Interviewer: How does a binder grip a mostly helical surface where greasy side chains lie among acidic ones, which are costly to shield from water? That is the problem posed by our target, a carrier domain-containing protein from an Acidobacteriota bacterium.

The target sequence is: MSSIEMVEDIKRLIIELKPEVAGKVNDEARLQSEIGLTSVEIIDLVIAAEDEFEIEIPDDDTGELMDATVLDLALRVKSLISV

The starting binder, a nanobody, is: QVQLVESGGGLVQAGDSLTLSCAASGRTSSIYVMGWFRQHPGKEREFVASIHLRSRKAYYADSVKGRFTISRDDVKNMVYLQMNSLKPEDTAVYYCAASESKYLFLSESQVDYWGQGTQVTVSS

Predicted structure:
């Protein structure tokens, strides 16, 4: 799976979780400070990604991802699949 | 079609610890999130903690963060709330809650099944 495909999948998950932020979602947007996801919504996004890609995202990574960009999350998810 | 039974409530002193348990039975395969709410005398129920059963990721109200820990048992369909450093303001009826929603965010309206409640009283 390419990085481009993963980014589009992450965007889809964000919009499914919180449709009202769709206009703010882009590769470089920060999850919390720019898109406006709350901490619990970001945890739910991580859970959705774990379910979608059949991976486990460690709690330490979840904390680091709290105000990461969409691209940062996509790259982290992709790295957990390829191993 | 899901039944929730709480246990472990009681009277303790400020600073004590207490563990609440919730047993889920019935058609539990549709339950993705379990949690705890509490109701202070004369107040509405308020969220305490939730856990996503598959991932075990948890979320806490600010008032209990760092003091309470929610966890689950792999084998017995049990969810636990470990309550440390209890304060008189933690006195409430604690309700186990379960949801068929996949999201860890658990508002009262998202709860599909409630337990009967267990009293926790923290004396000063």
């Amino acid at each position: 799976m390419s990085s481009i495909e993963m980014v589009e999948d992450i965007k889809r998950l964000i919009i499914e979780l919180k449709p009202e932020v769709a206009g703010k979602v882009n590769d470089e947007a920060r999850l919390q400070s720019e898109i406006g996801l709350t901490s619990v919504e970001i945890i739910d996004l991580v859970i959705a990604a774990e379910d979608e890609f059949e991976i486990e995202i460690p709690d330490d990574d979840t904390g680091e991802l709290m105000d990461a960009t969409v691209l940062d999350l996509a790259l982290r998810v992709k790295s957990l699949i390829s191993v | 079609q899901v039944q929730l039974v709480e246990s472990g409530g009681g009277l303790v002193q400020a600073g004590d610890s207490l563990t609440l348990s919730c047993a889920a039975s019935g058609r539990t395969s549709s339950i993705y999130v379990m949690g705890w709410f509490r109701q202070h005398p004369g107040k509405e129920r308020e969220f305490v903690a939730s856990i996503h059963l598959r991932s075990r990721k948890a979320y806490y109200a600010d008032s209990v963060k760092g003091r309470f820990t929610i966890s689950r048992d792999d084998v017995k369909n049990m969810v636990y709330l470990q309550m440390n450093s209890l304060k008189p303001e933690d006195t409430a009826v604690y309700y186990c809650a379960a949801s068929e929603s996949k999201y860890l965010f658990l508002s009262e309206s998202q709860v599909d099944y409630w337990g009967q409640g267990t009293q926790v009283t923290v004396s000063s």

Designer: Every structure and binding outcome we discuss is computed rather than measured. Numbering runs sequentially along each chain, without an antibody scheme, and residues belong to the binder unless we assign them to the target.

Interviewer: The first variant combines R54S, Y103H and L104Y. In CDR2, Arg54 forms a salt bridge with target Asp51. In CDR3, Tyr103 touches target Leu17 and Asp44, while Leu104 lies against target Ile43 and Ile47, its backbone hydrogen-bonded to target Asp44. What happens to binding?

Designer: It is predicted to weaken, so we keep the starting design. No reliable pose emerges. Losing the salt bridge or crowding the leucine's site could be responsible.

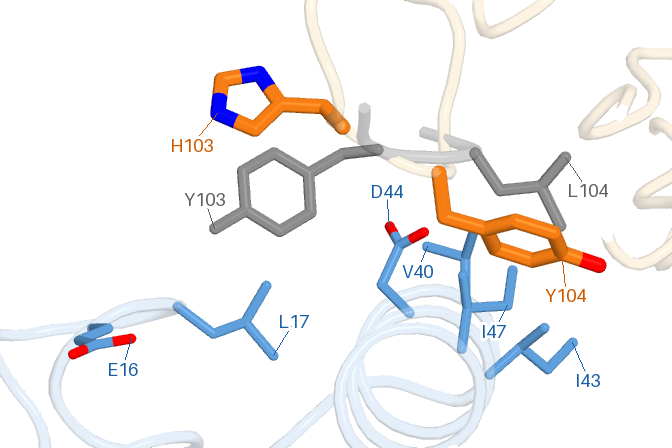
L104Y and Y103H overlaid on the earlier pose near target Leu17, Ile43, Asp44 and Ile47, with old side chains gray, new ones orange and target residues blue. Here and below, any dashes link polar atoms that lie close in one sampled model; the description keeps to bonds found in a majority of the models.

Interviewer: Do R54K, Y103R and E108P together improve or worsen binding? Arg54 and Tyr103 have those same partners, and Glu108 in CDR3 has no lasting contact.

Designer: They improve predicted binding, making this the current lead. Lys54 keeps the bridge to target Asp51, Arg103 touches target Leu17 and Asp44, and Pro108 has no steady partner. Added positive charge may suit this acidic surface, though this variant singles out no change.

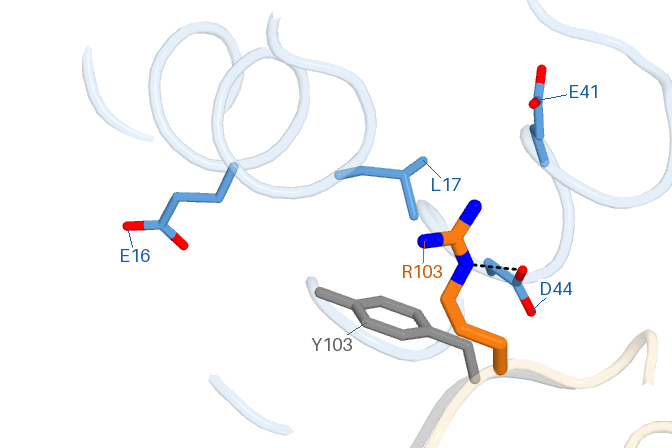
Y103R beside target Glu16, Leu17, Glu41 and Asp44.

Interviewer: Ser29 in CDR1 makes no consistent contact. Is the effect of S29D on affinity positive, negative or null?

Designer: Essentially null in the prediction, so Ser29 stays. Asp29 doesn't engage the target either, which probably explains it, although Lys57 picks up a contact with target Thr62.

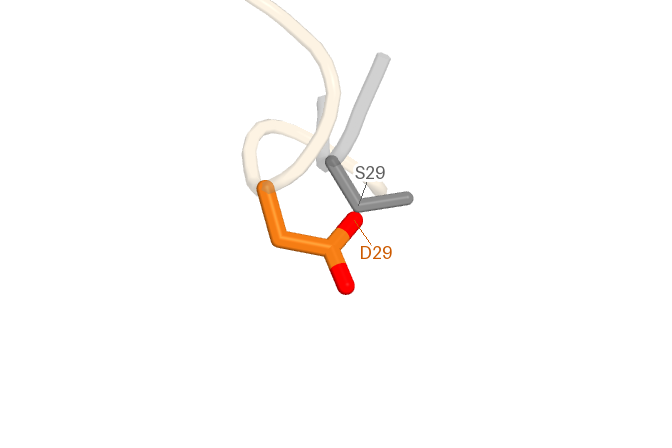
S29D, with no target residue near enough to draw.

Interviewer: Ser55 in CDR2 only grazes target Ile47 and Glu50. How does S55H affect the bound state?

Designer: The modelled complex is stabilised, and His55 joins the current lead. It rests against target Ile47, Glu50 and Asp51, hydrogen-bonding to both acids. The larger ring seems to fill space while giving the carboxylates a polar partner.

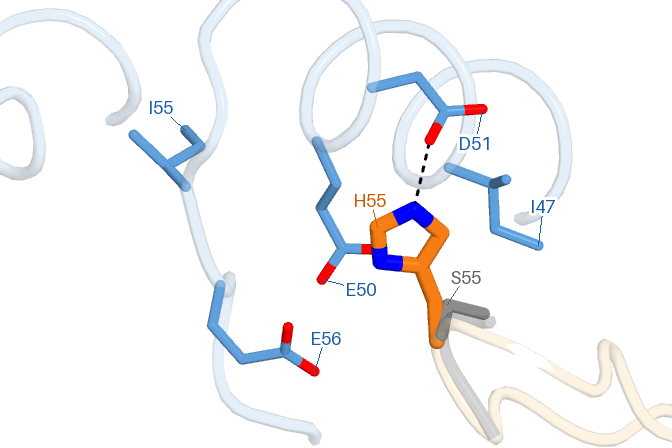
S55H with target Ile47, Glu50 and Asp51.

Interviewer: Say we introduce H52F, K54R and Y59K, all in CDR2. His52 touches target Ile47, Lys54 pairs with target Asp51, and Tyr59 covers target Val40. Gain, loss or no real change?

Designer: A large predicted loss, with no dependable pose, so none is kept. The starting design accommodates Arg54, which makes me suspect the other changes more.

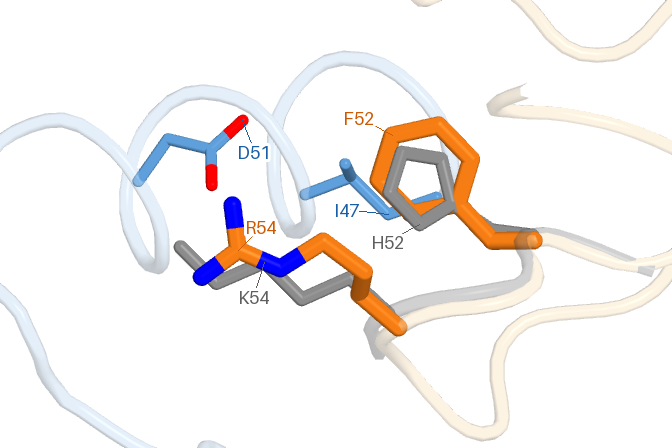
H52F and K54R superimposed on the earlier pose, near target Ile47 and Asp51.

Interviewer: What consequence do H52D, R103G and L104F have? His52 and Leu104 have their original contacts, and Arg103 now also hydrogen-bonds to the backbone of target Leu17.

Designer: Binding is expected to become much weaker, and the current lead stands. The variant cannot be placed with confidence. An acid near an acidic surface, a deleted side chain and a bulky ring could each contribute.

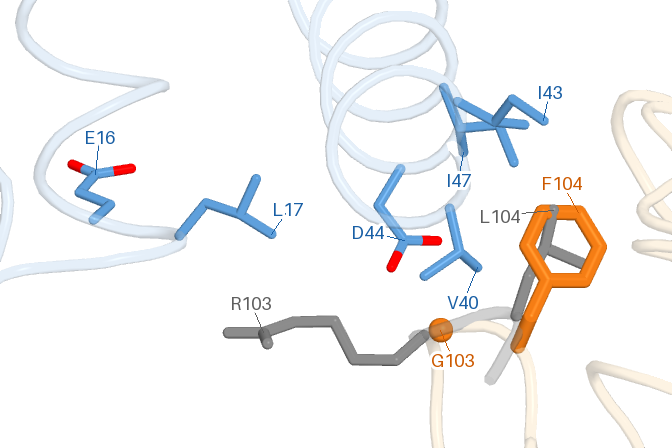
L104F and R103G with target Leu17, Ile43, Asp44 and Ile47.

Interviewer: R103Y alone restores tyrosine where arginine meets target Leu17 and Asp44. Does that improve or worsen binding?

Designer: It worsens predicted binding, so Arg103 stays. Tyrosine touches both residues but lacks the backbone hydrogen bond. That bond, and positive charge near the acids, probably give arginine its advantage.

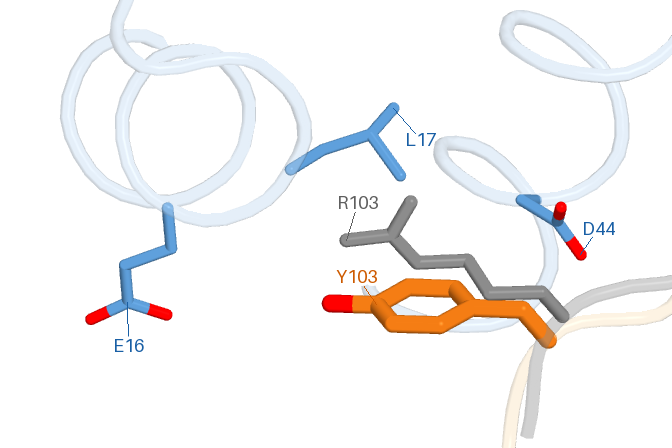
R103Y near target Glu16, Leu17 and Asp44.

Interviewer: Phe105 in CDR3 leans on target Val40. Is F105M positive, negative or null for affinity?

Designer: About null, as computed, and it isn't adopted. Methionine reaches the same valine, suggesting that this contact needs no aromatic ring.

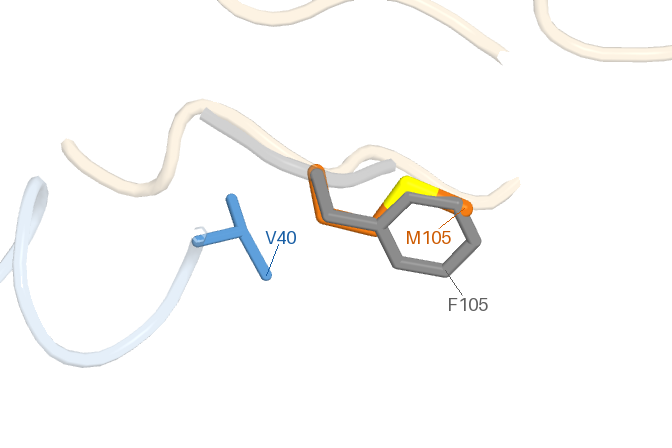
F105M beside target Val40.

Interviewer: Take K54N, K57N and Y59A. Lys54 pairs with target Asp51, and Tyr59 touches target Val40. Lys57, in CDR2, lies across the target's Ile43 and Ile47, forms salt bridges with its Glu50, Glu56 and Asp59, and hydrogen-bonds to its Ile57 backbone. How does the bound state fare?

Designer: It is predicted to be greatly destabilised, and the variant is dropped. There is no trustworthy pose, but removing two positive charges and a ring plausibly sacrifices both attraction and packing.

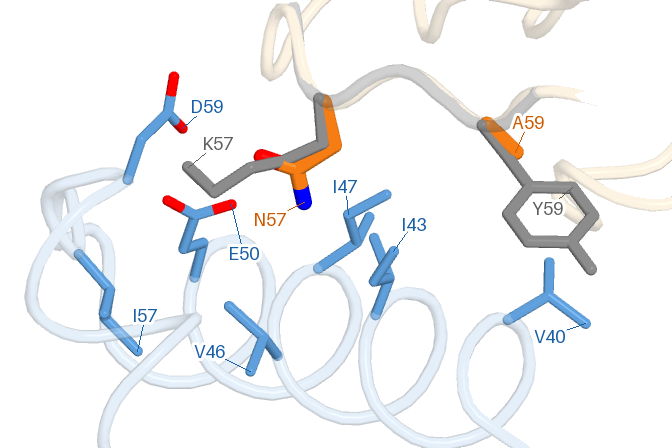
K57N and Y59A laid over the earlier pose, with target Val40, Ile43, Ile47, Glu50 and Asp59.

Interviewer: Suppose F105Y adds a hydroxyl to the ring touching target Val40. Gain, loss or no real change?

Designer: No real change is predicted, so Phe105 remains. Tyrosine keeps the contact, as methionine does, so the position appears tolerant of large, mostly nonpolar side chains.

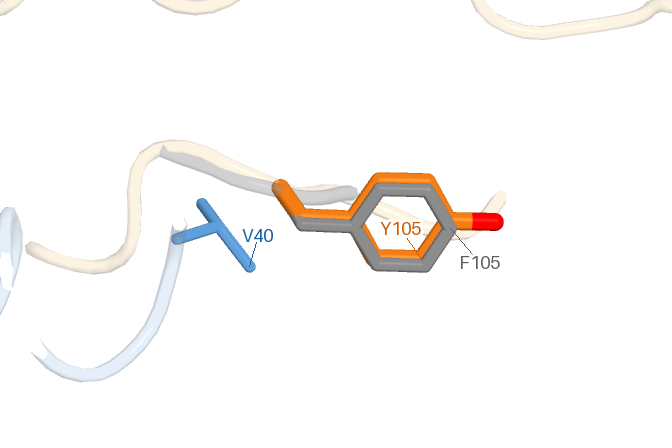
F105Y next to target Val40.

Interviewer: Tyr59 also sits against target Val40. What does Y59R do to binding?

Designer: Modelled binding becomes far weaker, and we keep tyrosine. Arg59 still touches the valine, but Phe105 loses it, while Lys102 gains a salt bridge to target Asp51. A charged group is probably a poor substitute for a ring on this hydrophobic spot.

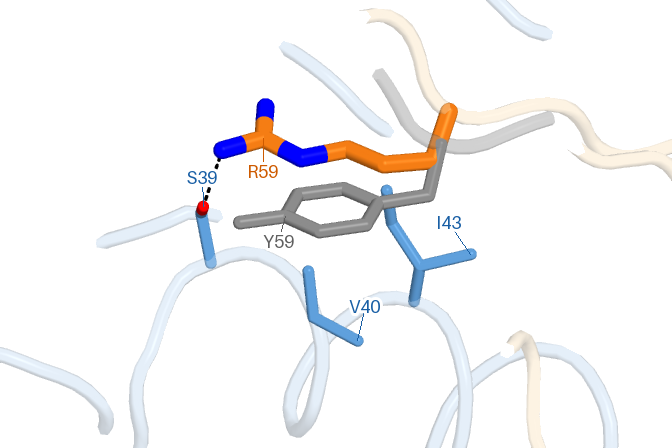
Y59R with target Ser39, Val40 and Ile43.

Interviewer: H52P, K57F and Y59W replace the histidine on target Ile47, the lysine among the target's acids and the tyrosine on target Val40. Better or worse binding?

Designer: Much worse, by prediction, so the current lead holds. The binder shifts. Pro52 only brushes target Ile47, Phe57 meets target Ile43, Val46 and Ile47, and Trp59 touches target Ser39 and Val40. Arg56 gains a bridge to target Asp59, but Lys54's bridge and His55's packing against target Asp51 disappear. The new contacts apparently cannot repay the lost ones, including Lys57's salt bridges.

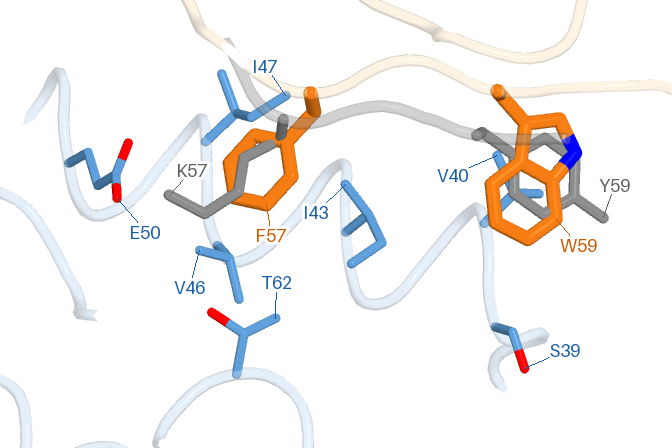
K57F and Y59W with target Ser39, Val40, Ile43, Val46 and Ile47.

Interviewer: R103V shortens the side chain that reaches target Leu17 and Asp44. Positive, negative or null for affinity?

Designer: Negative in the prediction, so arginine stays. Valine touches only target Asp44. Like tyrosine, it lacks the charge and the backbone hydrogen bond, supporting the idea that these matter.

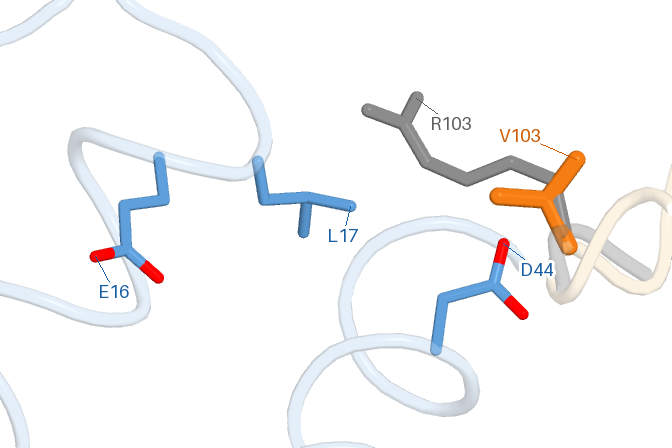
R103V near target Glu16, Leu17 and Asp44.

Interviewer: Ala58 in CDR2 scarcely reaches target Ile43. How would you characterise the impact of A58S?

Designer: The computed bound state is essentially unaltered, and Ala58 is retained. Serine's contact is just as marginal, so presumably little is at stake.

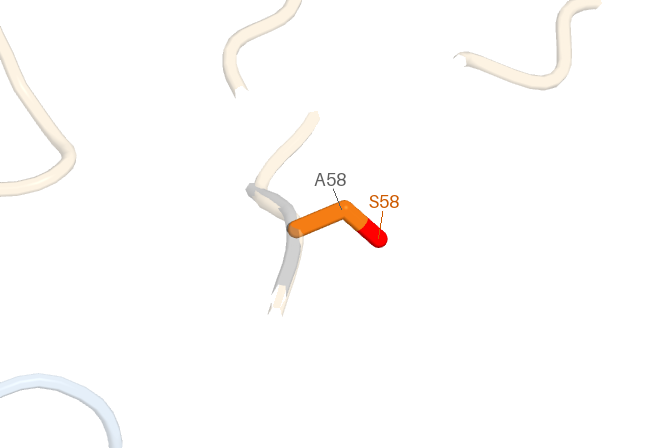
A58S, with no target residue within drawing range.

Interviewer: Say we make L106T in CDR3, where leucine has no stable contact with the target. Gain, loss or no real change?

Designer: A large predicted gain, and this becomes the current lead. Thr106 settles against target Val40, which Phe105 releases. Tyr59 extends its contacts to target Ser39 and Ile43, and Arg103 gains a salt bridge with target Asp44. The smaller side chain may let its neighbours seat more closely.

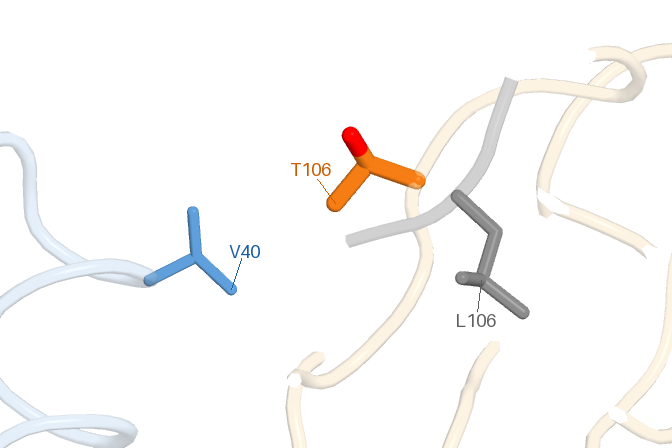
L106T beside target Val40, with the earlier binder laid onto the new pose.

Interviewer: Lys57 now spans the target's Ile43 and Ile47, bridging to its Glu50 and Asp59 and bonding to its Ile57 backbone. What consequence does K57L have?

Designer: Predicted binding becomes far weaker, so lysine stays. Leucine contacts target Ile43, Val46 and Ile47 but makes none of the polar bonds. Lysine's charged tip therefore looks crucial.

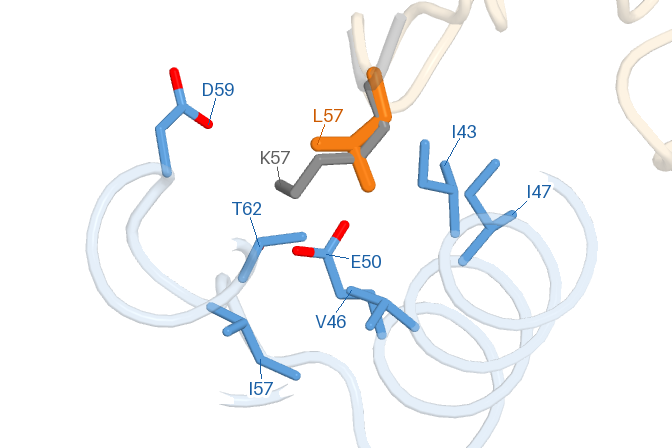
K57L with target Ile43, Val46, Ile47, Glu50, Ile57 and Asp59.

Interviewer: Which design comes out best overall?

Designer: The one carrying R54K, S55H, Y103R, L106T and E108P. It has a confidently modelled interface and is predicted to bind far better than the start.

Its sequence is: QVQLVESGGGLVQAGDSLTLSCAASGRTSSIYVMGWFRQHPGKEREFVASIHLKHRKAYYADSVKGRFTISRDDVKNMVYLQMNSLKPEDTAVYYCAASESKRLFTSPSQVDYWGQGTQVTVSS

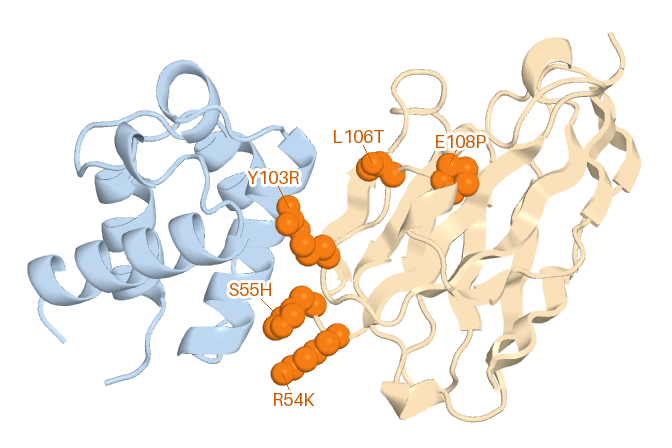
The final complex, with the target pale blue, the binder pale orange and side chains that differ from the start as orange spheres.

Interviewer: So what does this target want from a binder?

Designer: The predictions favor covering the target's Val40, Ile43 and Ile47 while pairing with the surrounding acids. The cover comes from an aromatic Tyr59, an aliphatic Leu104, a compact Thr106 and His52, though positions 52 and 104 never change alone. Long, positive side chains suit 57 and 103: Lys57 reaches target Glu50 and Asp59, Arg103 reaches target Glu41 and Asp44, and both bond to the target's backbone. A positive residue at 54 and a polar ring at 55 engage target Asp51.

The predictions argue against swapping Lys57 or Arg103 for uncharged side chains, or putting a positive charge at 59. They favor charge where it meets an acid, and snug, uncharged packing over the hydrophobic patch.